The target is a protein annotated as "Plasmid stabilization system".

Target sequence: MTGYDFHPEARFDLDEIWEFIRADNLDAADRMIAEILSRIRALVPFPGQGHRRPDLTSRPLRFILVREYLIAYAPDEKPLWVVAVMHGRRSPRVMAAILRSREGRA

Starting nanobody, numbered sequentially like the target: QLQLVESGGGLVQAGGSMRLSCAASGFVEPVVMGWHRQAPGKQRELVAKIVVFMTYIDDSVKGRFTISRDNTKNTVYLQMNSLKVEDTAVYYCAAIVILGGRIPDYWGQGTQVTVSS

A model of the two together, with the target as the first chain:
């Protein structure tokens, strides 16, 4: 039990990141996923450390940046609930749409 | 510290099946677990791995090998079907863990798989 869990679509976000990177470098792909997970794991004891983004959502989500990836999570859920892992260069409009499509537990 | 223990290797005839197990024991949960193999005189090569929720199978064994994980036991399995003589190798379990901000690799001692014709 790691104290965090993922929306099903956020699991696919990780898969897409890994598949994209491994095409060029499998070791780099593994390292990126491990780094993202290391940062998410660090949120569990201190879930408030991320920032709010009212431009993206009115939901009580917080955000952290890990390299080029923006991680959206619900700090008040137990286990801590990761909603999305998105490339940070996506437009705010696209990111907001993604977050709206992932409301609820599933 | 993390300890990886492989089991299930041995001798099998071509066309047969074998299941390898790798149990991870220790205080940390691996984020990547998988199998590499090294045939005599060859470099160690990736066979299969589980990355968080995703599986990877090398093209050379796709359709014949599958990998699965039992999270309740921190154990990963490699099911090997339709074995060929060229699958003969020492099979190593490997894991990547998150430990205090570092991301170290761990390796098992290996288990021999011998496929006879």

All structures and binding outcomes described here come from computation, not from measurement.

The first variant combines M to D at position 54, in the binder's CDR2, with I to D at position 96, in CDR3. M54 rests against target L14 and D15, while I96 grazes target D30 and A34. The variant is a far poorer predicted binder than the start and has no reliable placement on the target. Each substitution puts a carboxylate near a target aspartate, so charge repulsion is plausible, although the two effects cannot be separated.

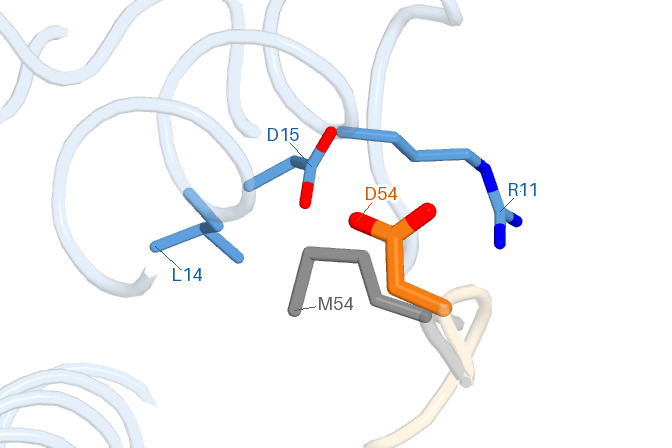
M to D at position 54, overlaid on the earlier pose near target R11, L14 and D15, with the old side chain gray, the new one orange and target residues blue. Each close-up shows one of several predicted models, with close polar atoms joined by dashes; a bond that most other predictions lack is treated as absent in the text.

The next variant pairs E to M at position 29, in CDR1, with I to H at position 96. E29 lightly touches target M1 and T2, as I96 does target D30 and A34. This pair comes out far behind in the prediction. No dependable complex emerges, and the cause could be the lost charge, the polar ring replacing an aliphatic side chain, or both.

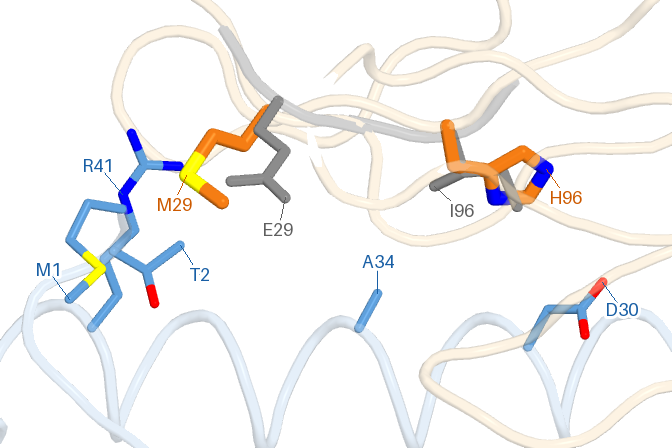
E to M at position 29 and I to H at position 96, overlaid on the earlier pose near target M1, T2, D30 and A34.

V to Y at position 52 alters a CDR2 residue that lies against target L37. The result is a much poorer predicted binder, with no well-defined binding mode. The larger ring may be hard to accommodate in the context of the starting sequence.

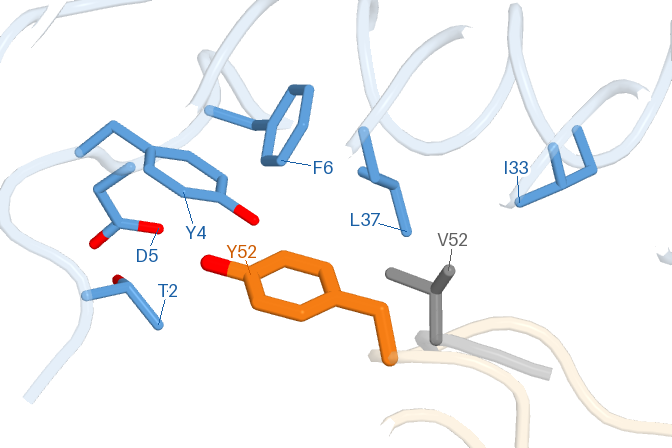
V to Y at position 52, with target Y4, F6, I33 and L37.

In CDR3, I to F at position 103 replaces a side chain resting on the target's helical A34 and E35. The prediction is essentially unchanged, and the start remains the running best. F103 keeps both contacts and shows a backbone hydrogen bond to target R31, suggesting that this surface accepts either hydrophobic shape.

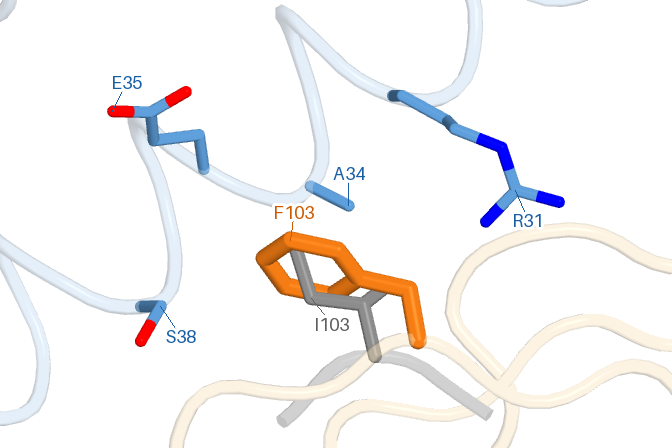
I to F at position 103, with target R31, A34, E35 and S38.

L to G at position 99 removes a CDR3 side chain that has no consistent target contact. The variant comes out ahead in the prediction and becomes the running best. G99 only brushes target R41, but binder E29 now packs against target T2 and Y4 and hydrogen-bonds to Y4. Lower bulk or greater backbone freedom may let the neighboring loops settle closer to the target.

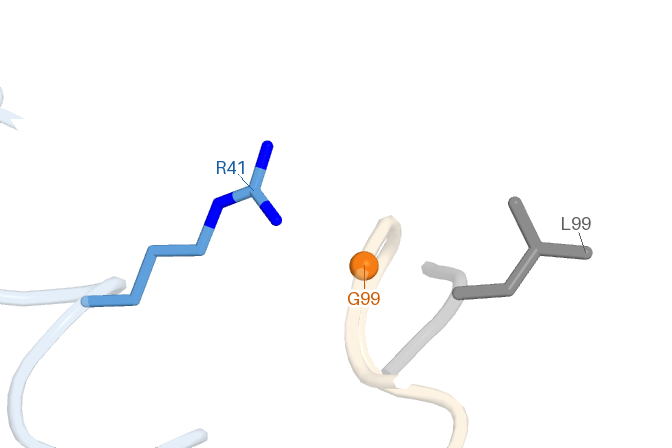
L to G at position 99, with target R41.

With G99 carried forward, G to S at position 101 changes another CDR3 residue lacking a steady partner on the target. In the prediction it falls far behind. S101 finds no partner either, and packing is lost between binder E29 and target Y4, binder V51 and target I33, and binder I103 and target S38. The loop may need a backbone conformation that glycine adopts more easily than serine.

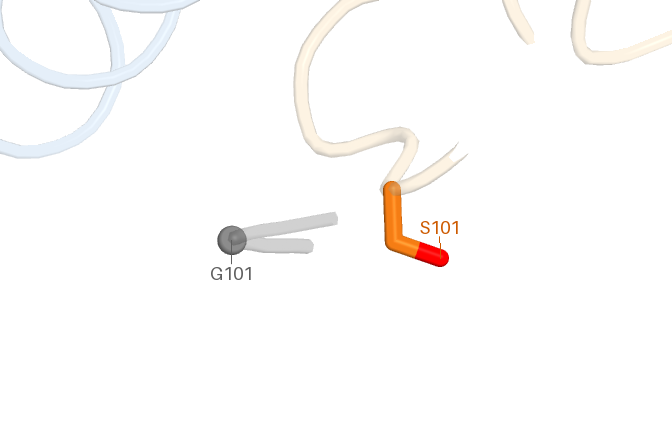
G to S at position 101, with the earlier binder overlaid on the new pose.

V to G at position 28 concerns a CDR1 residue that makes no lasting contact with the target. This is a far better predicted binder, and G28 joins G99 in the running best. The glycine stays off the target, while binder I96 gains packing against target R31. An adjustment of CDR1 is conceivable, but the contacts do not explain so large a gain.

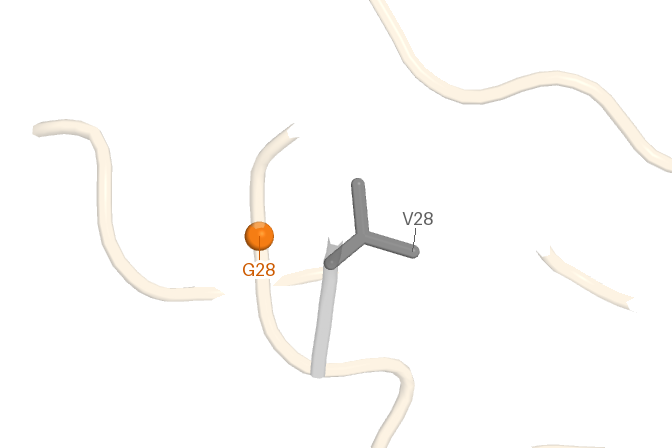
V to G at position 28, with no target residue near enough to draw.

T to I at position 55 replaces a CDR2 residue that also has no regular target contact. The variant is about level with the running best in the prediction and is not retained. I55 remains unengaged, which probably explains the indifference, and a contact between binder V32 and target D30 disappears at no evident cost.

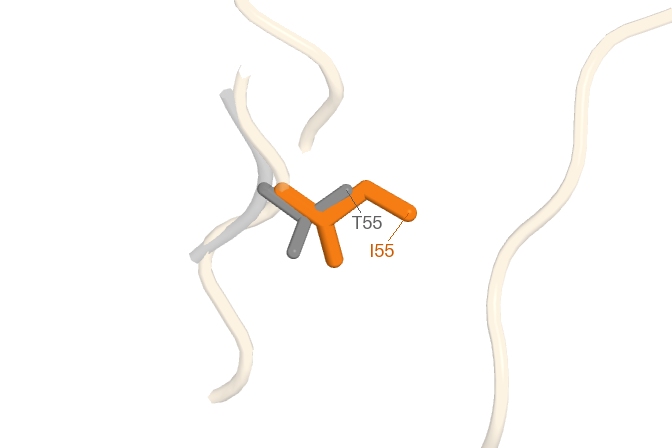
T to I at position 55, with no target residue near enough to draw.

I to D at position 96 is next made alone, where the isoleucine now leans on target R31. It yields a far poorer predicted binder that cannot be placed with confidence. Although aspartate could in principle pair with arginine, the loss of nonpolar packing and the nearness of target D30 probably outweigh that attraction.

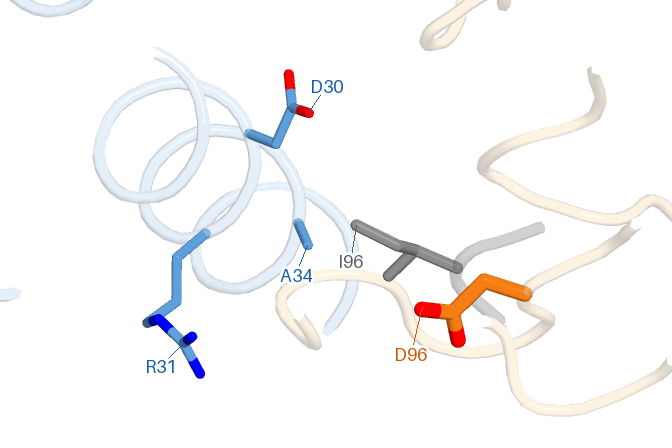
I to D at position 96, with target D30, R31 and A34.

F to Q at position 53 exchanges a CDR2 ring that sits against target F6, R11 and L14. Predicted binding is about the same, so F53 stays. Q53 packs against target R11 and D15 and hydrogen-bonds to D15, a polar interaction that may compensate for the lost hydrophobic contacts.

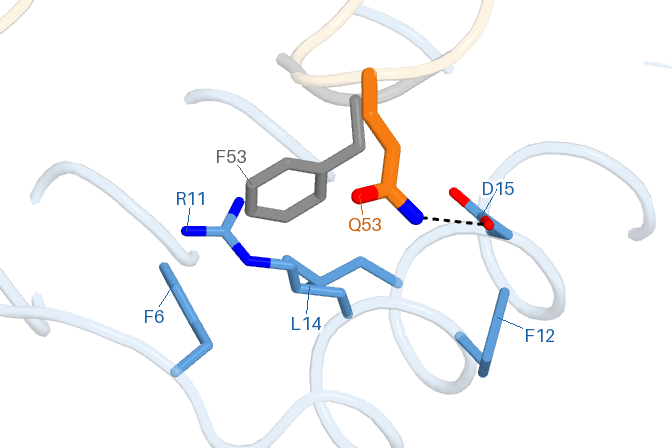
F to Q at position 53, with target F6, R11, L14 and D15.

V to L at position 51 lengthens a CDR2 side chain lodged against target W18 and I33. The variant comes out far behind in the prediction. L51 keeps both partners, but binder I96 loses its packing on target R31, and binder I103 loses its backbone hydrogen bond to R31 and its contact with target S38. The extra length may shift the binder enough to loosen CDR3.

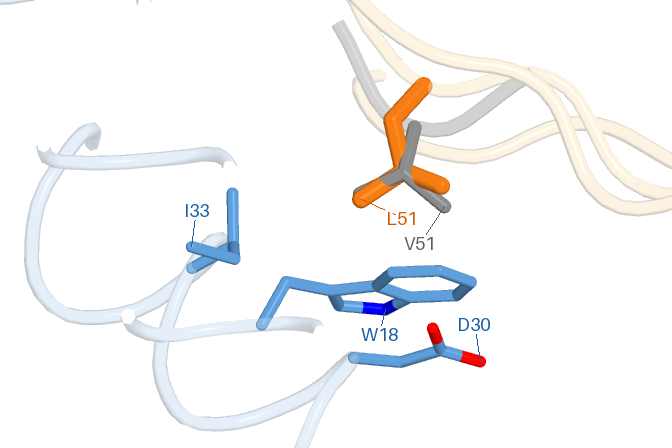
V to L at position 51, with target W18, D30 and I33.

Another variant joins V to M at position 31, in CDR1, with F to Y at position 53. V31 meets target A34 and L37, and F53 meets target F6, R11 and L14. Together they give a much poorer predicted binder with no credible docked arrangement. Methionine may crowd the helix, or the added hydroxyl may fit badly, but neither substitution is tested alone.

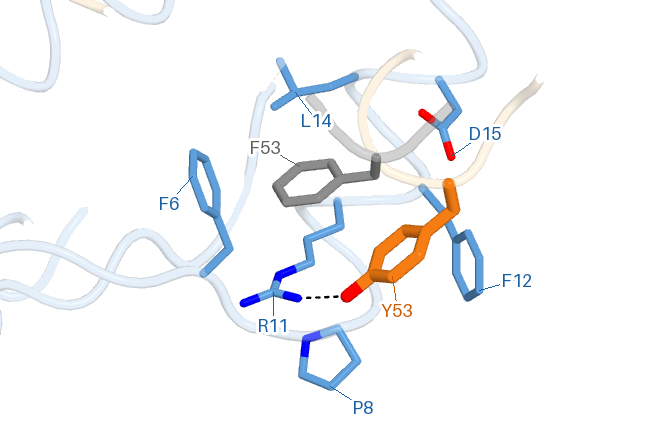
F to Y at position 53, with target F6, R11, L14 and D15.

I to Y at position 98 changes a CDR3 residue that spans A34, L37, S38 and R41 along one face of a target helix. The prediction puts this variant far behind and leaves its orientation unresolved. A long, rigid ring probably follows this surface less well than branched isoleucine.

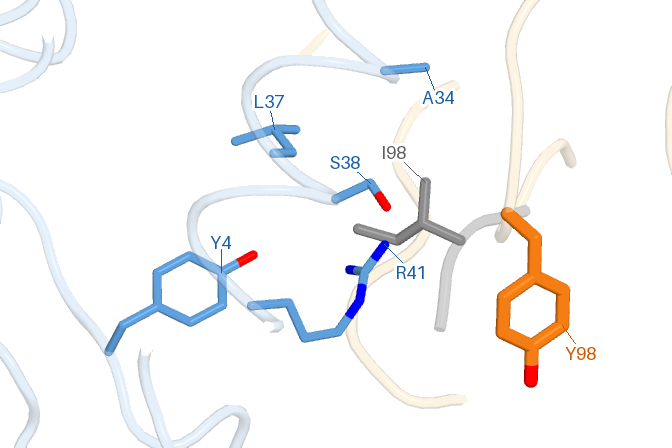
I to Y at position 98, with target A34, L37, S38 and R41.

G to Q at position 99 restores a side chain where glycine just reaches target R41. The variant is a poorer predicted binder. Q99 makes no steady target contact, and its neighbor I98 loses touch with target A34 and R41. Since both leucine and glutamine trail glycine, a bulky residue here seems to hinder the seating of the loop.

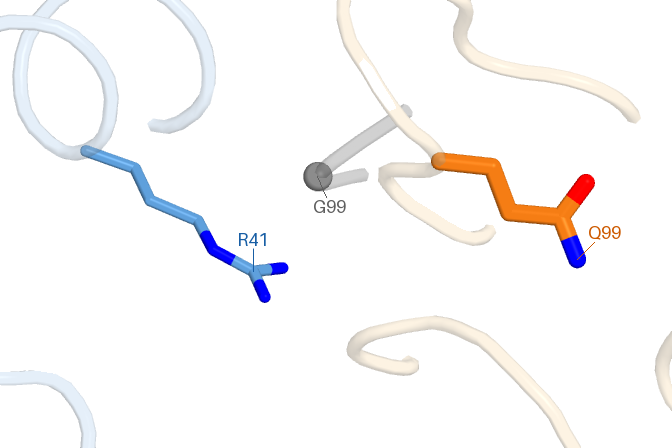
G to Q at position 99, with target R41.

V to Y at position 52 and T to I at position 55 are then made together, with V52 touching target L37 and T55 lacking a steady contact. The pair comes out ahead in the prediction, and both substitutions enter the running best. Y52 reaches target F6, L14 and L37, while I55 skims target W18. Binder V51 and M54 gain packing on target D30 and I33, respectively, as binder V32 and I103 lose theirs on target D30 and S38.

The tyrosine plausibly covers a hydrophobic patch that valine only borders. Yet it fares far worse alone in the starting sequence, and I55 alone makes little difference. Its fit may therefore depend on I55, on the glycines at positions 28 and 99, or on both.

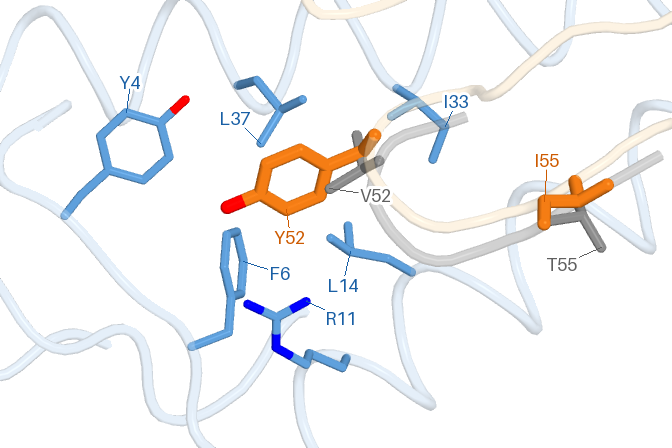
V to Y at position 52 and T to I at position 55, with target F6, L14, I33 and L37.

V to W at position 31 is combined with Y to V at position 52. Beforehand, V31 contacts target A34 and L37, and Y52 contacts target F6, L14 and L37. A far poorer predicted binder results, without a trustworthy model of the complex. Tryptophan may be too large to sit against the helix, while valine presumably gives up the ring's wider reach.

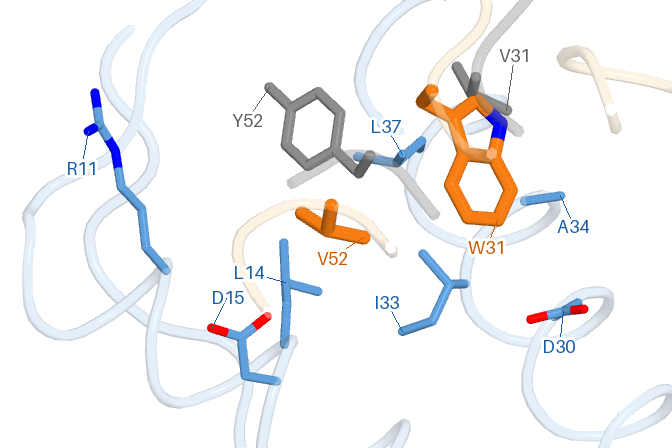
V to W at position 31 and Y to V at position 52, with target L14, I33, A34 and L37.

I to F at position 98 replaces the isoleucine lying across target A34, L37, S38 and R41. This variant comes out far behind in the prediction. F98 retains all but A34, but binder E29 loses its hydrogen bond to target Y4, and binder V31 and Y52 part from target L37 and L14, respectively. Both aromatic residues fare badly here, which points to ring bulk more than to the tyrosine hydroxyl.

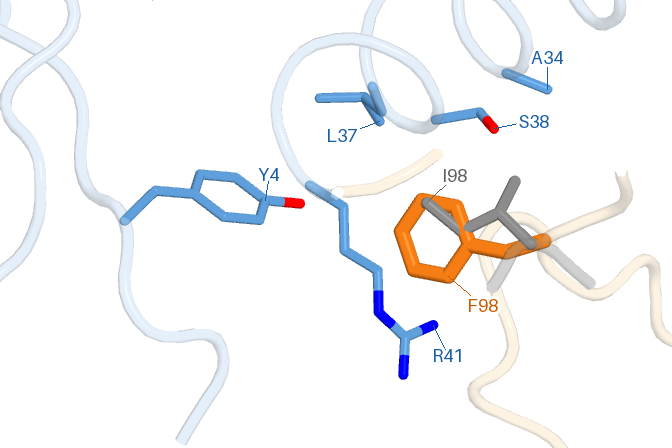
I to F at position 98, with target Y4, A34, L37, S38 and R41.

The best design overall carries G28, Y52, I55 and G99. It is a far better predicted binder than the start, and its interface is modelled with confidence.

Final sequence: QLQLVESGGGLVQAGGSMRLSCAASGFGEPVVMGWHRQAPGKQRELVAKIVYFMIYIDDSVKGRFTISRDNTKNTVYLQMNSLKVEDTAVYYCAAIVIGGGRIPDYWGQGTQVTVSS

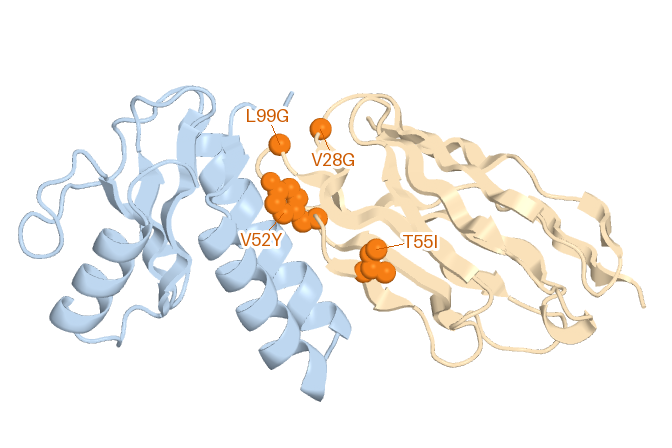
The whole final complex, with the target pale blue, the binder pale orange and side chains that differ from the start as orange spheres.

The predictions favor a binder that lays closely fitted hydrophobic side chains along the target's helices. In CDR2, this means compact V51 against target W18 and I33, with M54 and Y56 also on W18. Binder Y52 covers target F6, L14 and L37, but is favored only in the design that also has I55, G28 and G99. Position 53 accepts phenylalanine or a hydrogen-bonding glutamine. Along the target helix from R31 to R41, the favored binder residues are the branched aliphatics V31, I96 and I98, with isoleucine or phenylalanine at position 103.

Polar contacts complete the modelled interface: binder E29, K49 and D105 form salt bridges with target R41, D30 and R31, respectively, although no variant isolates their contributions. Glycine is preferred at binder positions 28, 99 and 101, probably for its effect on loop shape. The predictions disfavor aspartate at position 96, aromatic rings at 98 and even the modest enlargement to leucine at 51. Larger residues at position 31 also appear best avoided, though that evidence comes only from paired substitutions.